# Mutations in a minibinder against Spiroplasma NusB

The target was the transcription antitermination protein NusB from Spiroplasma.

Target sequence: MEKSITYLKKQRRSSVQILYKLSILNEDIDKIKQEVLDNSQFDKLDDDLINYILKILDQYETIKQSILKLIPNNWSWERLPNIIKAILSVSAFEIINNINPKAVVINEAIEMVREFLPSWDTNFINGLLDKIN

Starting binder sequence: SSLDIQREIVAKAIEAYKEGDLEGIRRYYEELLEVIRNSDEIPPEDLEVLIDDAEGLYNVYVKRSE

Co-folded model of the target and the binder:
């Protein structure tokens, strides 16, 4: 059965929450993978969500490098809030892997920024993700 | 270090989330802001991103608890 729009939005937000934990606690990526597999550290994750987040974690360094090379010179990765790092990572994953059309991914990323960090400037998000291929 | 203290508070907030303790999450969020704003180790240029991270913690964990 195909996933609903509501399910896809929850899938992104659950993945953002997990990547946020990884970054803000400076956790070992192998530890976070095991926590996802154990399915005891987060809200209960269905099998499709477990597979989705594990794919992101498997590609994490590649995804991060794709973002890093597009960060403007007046910015740095370390100056980004960890929630922004998480949103960019999930969004870049979807674009790179052709999971959803770029325009949809960018719109959803902006919605997540408005939800999780409403004071933050969304123009940076739009500009960066538009350049990801 | 201030970063170690912040990470410990964040970890406690995440544990409170897993226990369904919404008031605990709020207390740890407020504690985190206090540590950030009162630290003499944090360069002024880093304060905004750390405050944004604390806001992110609250919105990711408290909002999902409601």
């Amino acid at each position: 059965m195909e996933k609903s729009i509501t399910y896809l939005k929850k899938q992104r937000r659950s993945s953002v929450q997990i990547l946020y934990k990884l970054s803000i606690l400076n956790e070992d990526i192998d530890k976070i993978k095991q926590e996802v597999l154990d399915n005891s550290q987060f809200d209960k994750l269905d099998d499709d969500l477990i597979n989705y987040i594990l794919k992101i974690l498997d590609q994490y360094e590649t995804i991060k490098q794709s973002i890093l090379k597009l960060i403007p010179n007046n910015w740095s990765w370390e100056r980004l809030p960890n929630i922004i790092k998480a949103i960019l990572s999930v969004s870049a994953f979807e674009i790179i892997n052709n999971i959803n059309p770029k325009a949809v991914v960018i719109n959803e990323a902006i919605e997540m920024v408005r939800e999780f960090l409403p004071s933050w400037d969304t123009n940076f998000i739009n500009g960066l993700l538009d350049k990801i291929n | 270090s201030s970063l170690d203290i912040q990470r410990e508070i964040v970890a406690k907030a995440i544990e409170a989330y897993k226990e369904g303790d919404l008031e605990g999450i709020r207390r740890y969020y407020e504690e985190l802001l206090e540590v950030i704003r009162n630290s003499d180790e944090i360069p002024p240029e880093d304060l905004e991103v750390l405050i944004d991270d604390a806001e992110g913690l609250y919105n990711v964990y408290v909002k999902r608890s409601e």

All structures described here were computed, and every effect on binding is a prediction drawn from them, not a measurement.

## V49F/K63H

Predicted affinity was lower for V49F/K63H than for the starting design, which remained the running best. In binder helix 3, V49 had rested against target R79, and the phenylalanine extended that contact to L80 and P81. Farther along the helix, K63 had hydrogen-bonded to the backbone of target E115, which the shorter histidine only grazed. The added packing may not have made up for the lost bond.

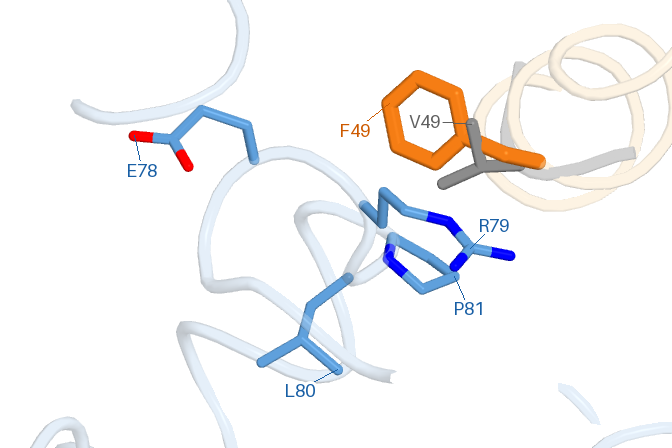
V49F beside target E78, R79, L80 and P81, with the old side chain in gray, the new one in orange and target residues in blue. These views use one predicted model apiece and draw its polar contacts as dashes; some don't hold up in repeat predictions, and the text doesn't count them.

## K18L/D53E/E55Q

K18L/D53E/E55Q had much lower predicted affinity, and its complex could not be modeled reliably. K18, in binder helix 1, had hydrogen-bonded to target Q41, which a leucine side chain cannot do. In helix 3, E55 had lain against target L117, and D53 had hydrogen-bonded to target Y20 and N82, including the N82 backbone. Lengthening the aspartate could have strained this arrangement.

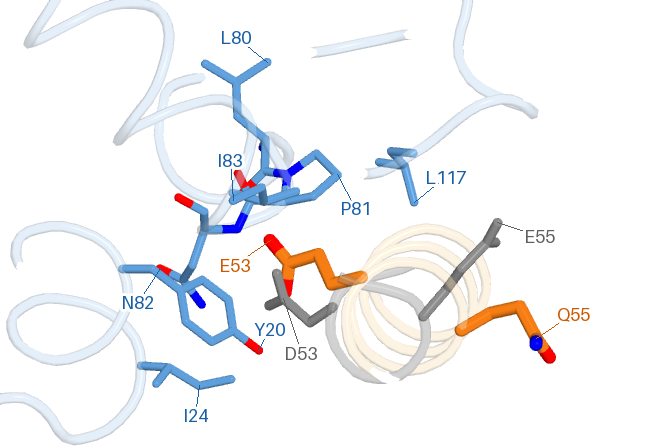
D53E and E55Q laid onto the earlier design's pose, near target Y20, P81, N82 and L117.

## E55K/V60S

Predicted affinity fell sharply with E55K/V60S, for which no dependable binding mode emerged. Binder V60 had sat among target Q17, I83 and F116, a largely nonpolar site that a small, polar serine would probably fill poorly. E55K also reversed the charge beside target L117, so the loss could not be assigned to either mutation alone.

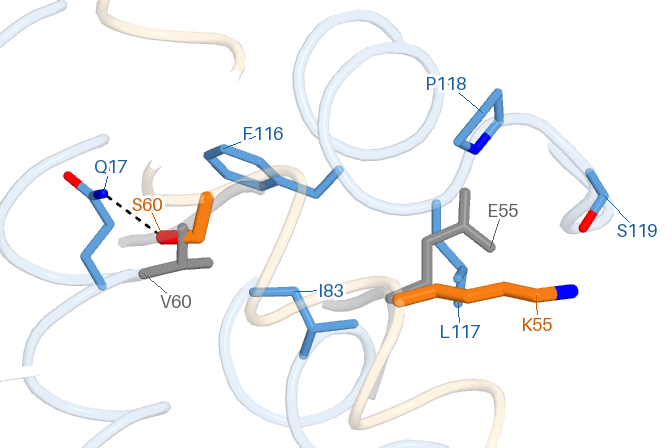
V60S and E55K with target Q17, I83, F116 and L117.

## V10L/D53S/E55R

The mutant V10L/D53S/E55R was far lower in predicted affinity, and its placement on NusB was uncertain. V10, in binder helix 1, had fitted against target I24 and L25, where leucine would need more room. Serine at binder position 53 was probably too short to reproduce the aspartate's bonds to target N82, while E55R brought a long cationic side chain next to target L117.

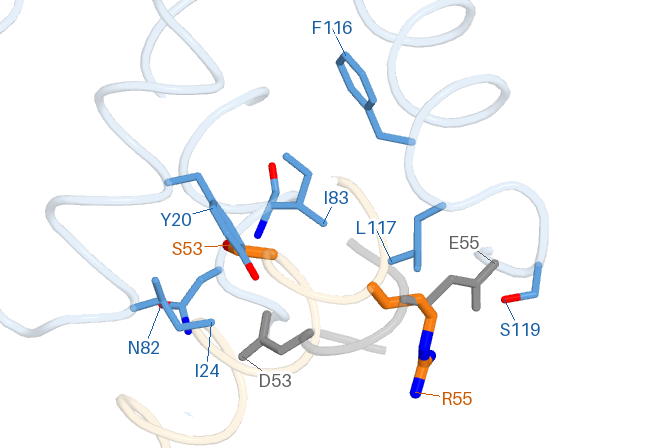
D53S and E55R laid onto the earlier design's pose, near target Y20, N82, F116 and L117.

## D52G/D53Q/V60L

D52G/D53Q/V60L lowered predicted affinity considerably. Binder Q53 kept the hydrogen bonds to target Y20 and N82, and L60 added Y20 to the valine's contacts. However, D52 had leaned on target P81 and L117, and glycine retained only a faint contact with L117. Binder R7 and Y17 also lost their packing against target N26 and D43, respectively. Glycine may have both thinned the interface and loosened helix 3.

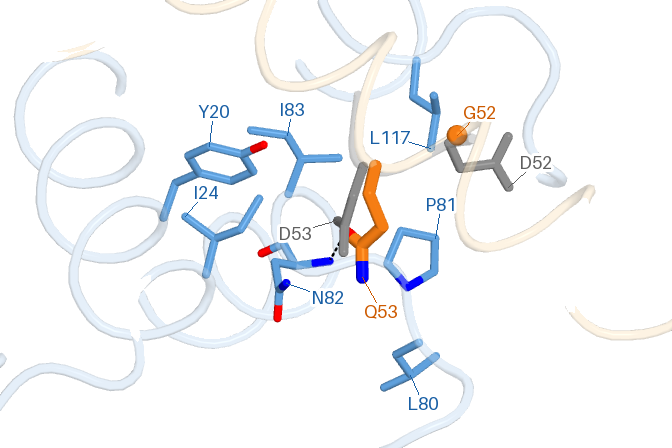
D53Q and D52G with target Y20, P81, N82 and L117.

## K18Y/D52E/E55R

For K18Y/D52E/E55R, predicted affinity was far below that of the running best. Binder Y18 lay against target Q41 and F42 without the lysine's hydrogen bond, R55 only skimmed target F116, L117 and P118, and Y17 lost its packing against target D43. Yet E52 gained a hydrogen bond to target W120, and other contacts formed with target L25 and Q17. These mixed changes did not explain so large a drop.

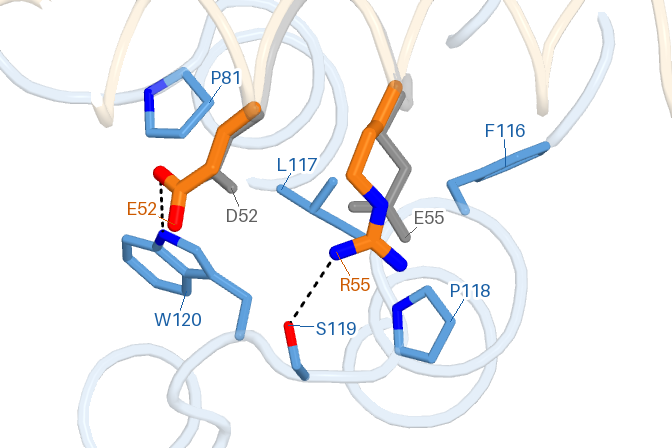
D52E and E55R with target P81, F116, L117, P118 and W120.

## L57Q/V60I/K63L

L57Q/V60I/K63L came out lower in predicted affinity. In binder helix 3, I60 reached target V16 as well as the valine's partners, and L63 exchanged the hydrogen bond to target E115 for packing against E115 and F116. Q57 still touched target Y20, but the backbone hydrogen bonds linking Y20 to binder positions 53 and 57 disappeared. The lost polar contacts plausibly outweighed the extra nonpolar surface.

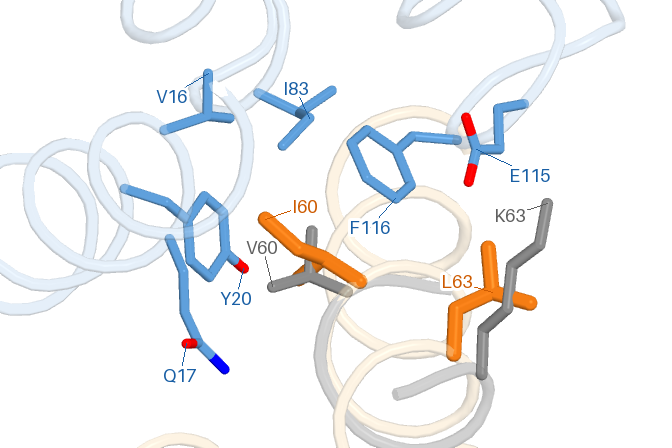
V60I and K63L with target V16, Q17, I83, E115 and F116.

## V49L/D53E/L57Y

A large decrease in predicted affinity accompanied V49L/D53E/L57Y. Binder L49 met target P81 in place of R79, and E53 kept its bonds to target N82. Both backbone hydrogen bonds with target Y20 were lost, however, and the bulky Y57 hardly reached that residue. Helix 1 lost packing against target L25, N26 and D43, while new bonds formed to target S119 and Q17. Together these changes suggested a less favorable seating of the binder.

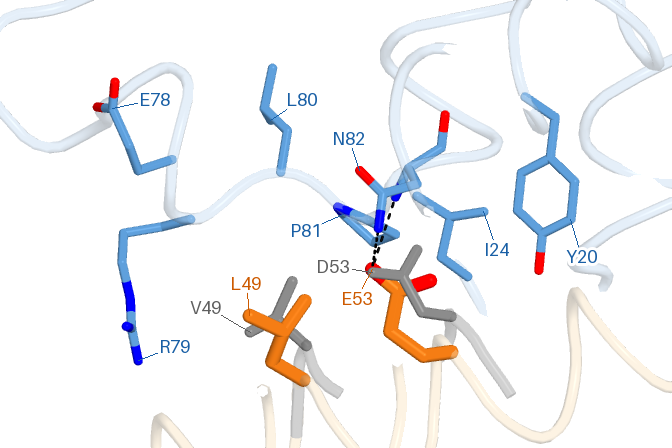
D53E and V49L with target Y20, R79, P81 and N82.

## K18A/Y61D/K63I

Predicted affinity was much lower with K18A/Y61D/K63I, and the model gave no trustworthy complex. Y61, in binder helix 3, had covered target Q17 and Y20, and aspartate replaced its broad ring with a small charged group. The other mutations removed the lysines that had bonded to target Q41 and E115. Any of these losses could have contributed.

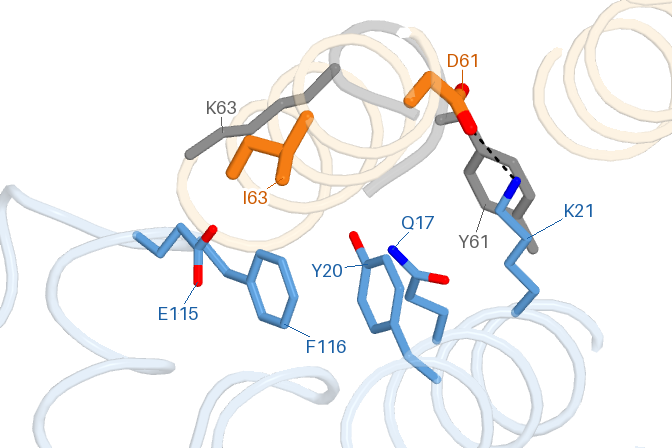
Y61D and K63I with target Q17, Y20, E115 and F116.

## Y17A/D53Y

Y17A/D53Y reduced predicted affinity greatly and left the binding mode unresolved. Y17, in binder helix 1, had touched and hydrogen-bonded to target D43, which alanine would be too short to reach. At binder position 53, a large ring replaced the compact carboxylate beside target N82, so polar contacts on both helices were probably disrupted.

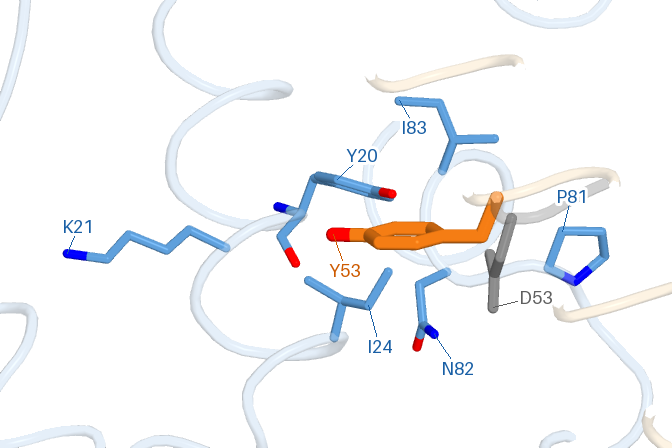
D53Y laid onto the earlier design's pose, near target Y20, I24, P81 and N82.

## G56I/N59K/R64Y

With G56I/N59K/R64Y, predicted affinity dropped steeply and no reliable pose was found. Binder G56 had faced target Y20, I83, F116 and L117 with only slight contact, and an isoleucine there may have held the helix away from the surface. The mutant also replaced N59, which had bonded to the backbone of target F116, and R64, which had bonded to target S14 and formed a salt bridge with D43. Tyrosine cannot supply that charge.

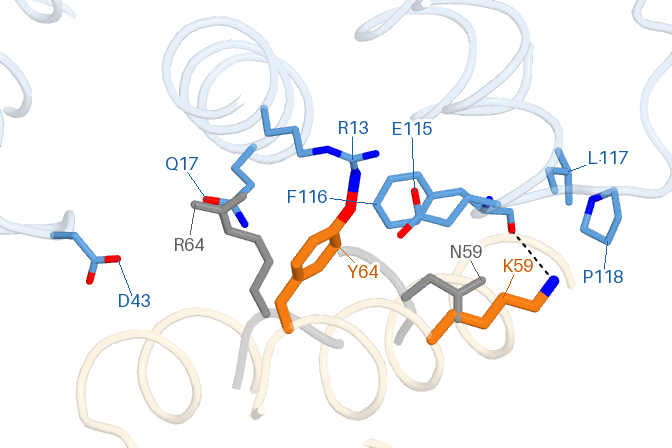
R64Y and N59K with target Q17, D43, E115 and F116.

## E15D/K18Q/L57P

E15D/K18Q/L57P gave far lower predicted affinity, with no well-defined complex. Binder E15 had only brushed target Q41, whereas K18 had hydrogen-bonded to it. L57 had lain against target Y20 and shared a backbone hydrogen bond with it. Proline lacks an amide hydrogen and tends to bend helices, making L57P a plausible, though untested, cause.

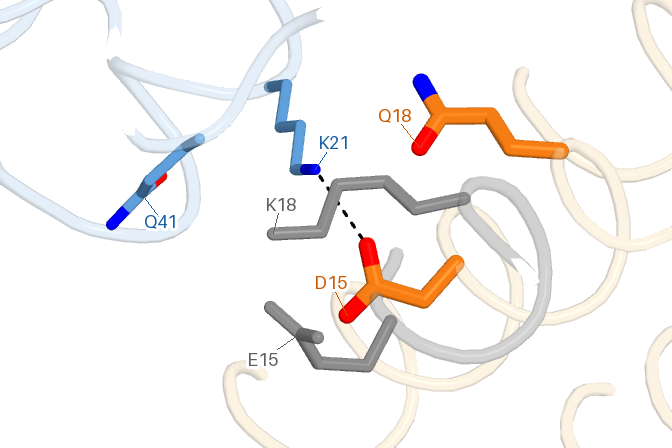
K18Q and E15D with target K21 and Q41.

## R7D/I14L

Predicted affinity was markedly lower for R7D/I14L, which could not be placed on the target with confidence. Both mutations lay in binder helix 1, where R7 had stretched across target L25 and N26, and I14 had rested on target K21. Aspartate lacks arginine's long aliphatic stem and leucine branches differently from isoleucine, so either could have spoiled the fit.

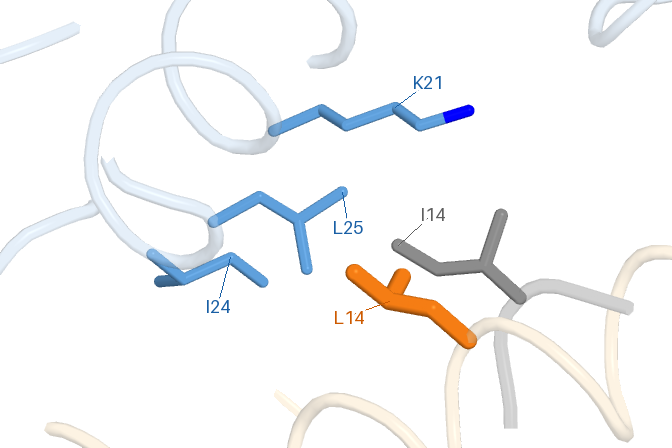
I14L with target K21, I24 and L25.

## L22A/V60L

L22A/V60L had higher predicted affinity and became the running best. Binder position 22, in helix 2, made no lasting contact with NusB before or after mutation. L60 kept the valine's contacts with target Q17, I83 and F116 and added Y20, suggesting that leucine filled the site more completely. An indirect effect of L22A could not be excluded, and V60L had not sufficed alongside D52G/D53Q.

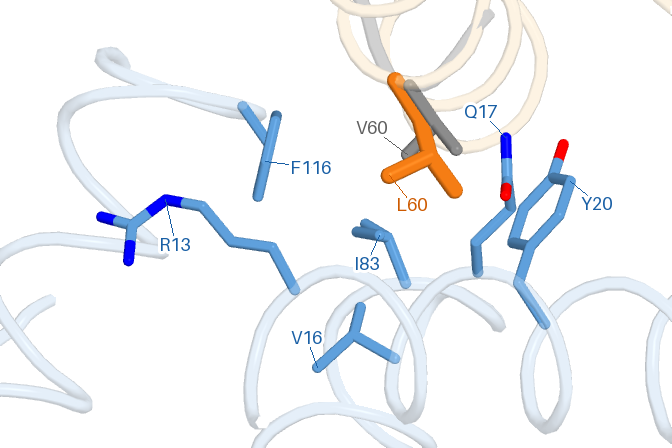
V60L with target V16, Q17, Y20, I83 and F116.

## S2A/V49L/E55A

Adding S2A/V49L/E55A to L22A/V60L made predicted affinity higher again, and this mutant became the running best. Binder position 2 stayed off the interface, L49 touched target P81 as valine had in the preceding design, and A55 only grazed target F116 and L117, giving up the glutamate's packing against L117.

Elsewhere, binder A11 met target L25, Y17 bonded to target Q17, and L60 reached target V16. Binder K18 lost its bond to target Q41, and R7 and D53 lost packing against target N26 and P81, respectively. The mutated residues' own contacts did not explain the gain, although alanine and leucine may have stabilized the helices.

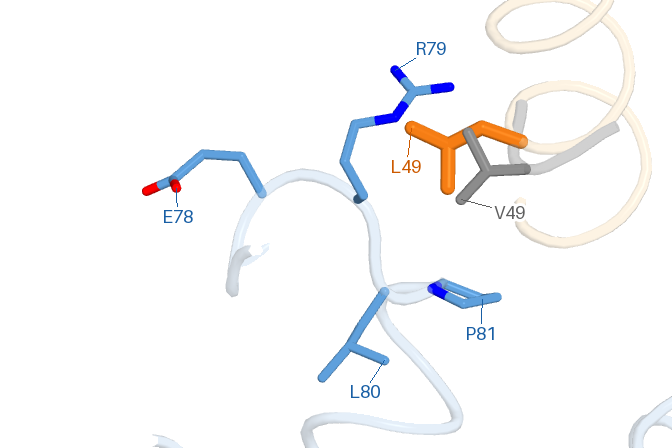
V49L with target E78, R79, L80 and P81.

## V10I/E15Q

V10I/E15Q left predicted affinity essentially unchanged and was not carried forward. Binder I10 kept the valine's contact with target I24 but not with L25, and neither residue at binder position 15 engaged NusB consistently. Both conservative replacements appeared to be tolerated.

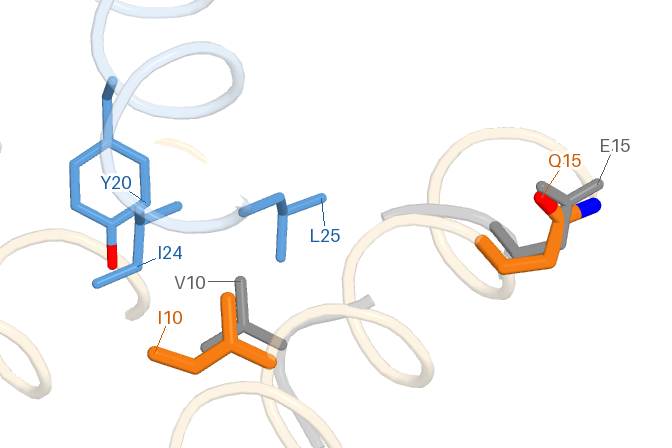
V10I and E15Q with target Y20, I24 and L25.

## E45A/D52L/N59F

E45A/D52L/N59F was much lower in predicted affinity than the running best and yielded no credible pose. Binder E45 had made no steady contact, but D52 had adjoined target P81 and L117, and N59 had lain against target F116 while bonding to its backbone. Hydrophobic replacements might seem suited to these neighbors, but a phenylalanine side chain cannot donate that hydrogen bond.

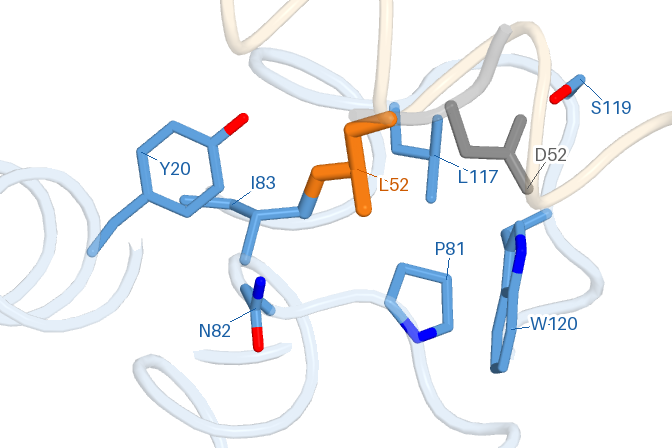
D52L with target Y20, P81, L117 and W120.

## K18M/D53L/L57M

Predicted affinity declined substantially with K18M/D53L/L57M, and the binder adopted a different pose. Binder position 18 moved from target Q41 to R13, S14 and Q17. L53 lay against target L117, without the aspartate's bonds to Y20 and N82, and M57 left target Y20 and scarcely touched E115. The polar network around position 53 may therefore have helped to fix the binder's orientation.

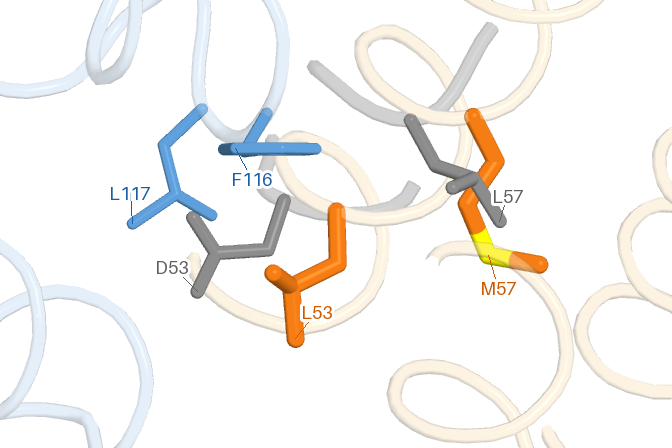
D53L and L57M with target F116 and L117, showing the old binder laid onto the new pose.

## R7Y/Y17E/R64Y

R7Y/Y17E/R64Y showed far lower predicted affinity, and its position on NusB remained undetermined. In the running best, binder R7 had bonded to the backbone of target I24, Y17 to target Q17 and D43, and R64 to target S14, with a salt bridge to D43. The mutations removed the positive partner of D43 and introduced a negative one, which probably made that region repulsive.

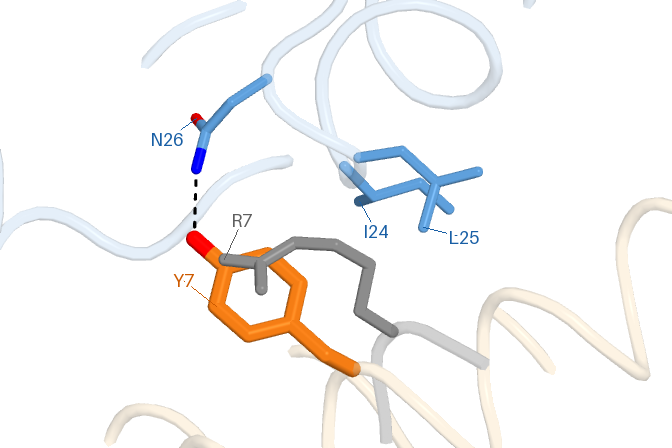
R7Y with target I24, L25 and N26.

## Final design and what the predictions favor

The best design overall carried S2A/L22A/V49L/E55A/V60L. Its predicted affinity was much higher than that of the starting design, and its interface was modeled with confidence.

Final binder sequence: SALDIQREIVAKAIEAYKEGDAEGIRRYYEELLEVIRNSDEIPPEDLELLIDDAAGLYNLYVKRSE

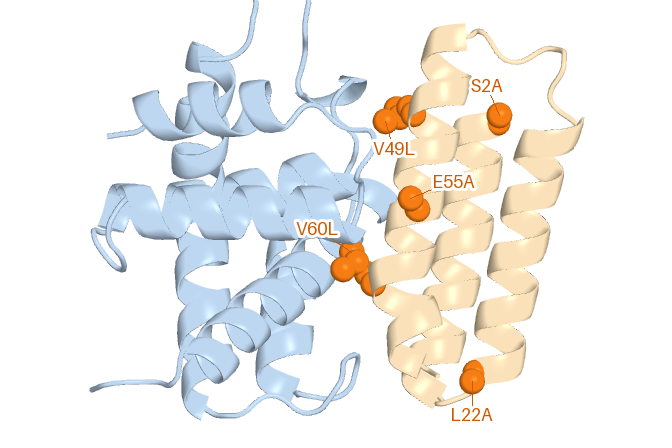
The whole final complex, with the target in pale blue, the binder in pale orange and side chains that differ from the start as orange spheres.

Because every mutant combined mutations, the preferences at individual positions were inferences. Along binder helix 3, the predictions favored leucine at position 60, among target V16, Q17, Y20, I83 and F116, supported by L57 and aromatic Y61 at target Y20. They favored compact polar residues nearby: D53 bonding to target N82 and Y20, N59 to the backbone of target F116, and D52 beside target P81 and L117. Every mutant that replaced D53 had much lower predicted affinity. Leucine at position 49 and alanine at position 55 were both accommodated.

On binder helix 1, the predictions favored modest nonpolar side chains at positions 10, 11 and 14 against target K21, I24 and L25, with a long R7 reaching the backbone of target I24 and K18 lying beside target Q41. Target D43 was best served by a hydrogen-bond donor, binder Y17, and a positive charge, binder R64.

The predictions argued against trading these polar partners for hydrophobic bulk, placing an acid near target D43, or putting small polar residues at binder positions 60 and 61. They also suggested keeping position 56 small, retaining K63, and avoiding new glycine or proline in helix 3.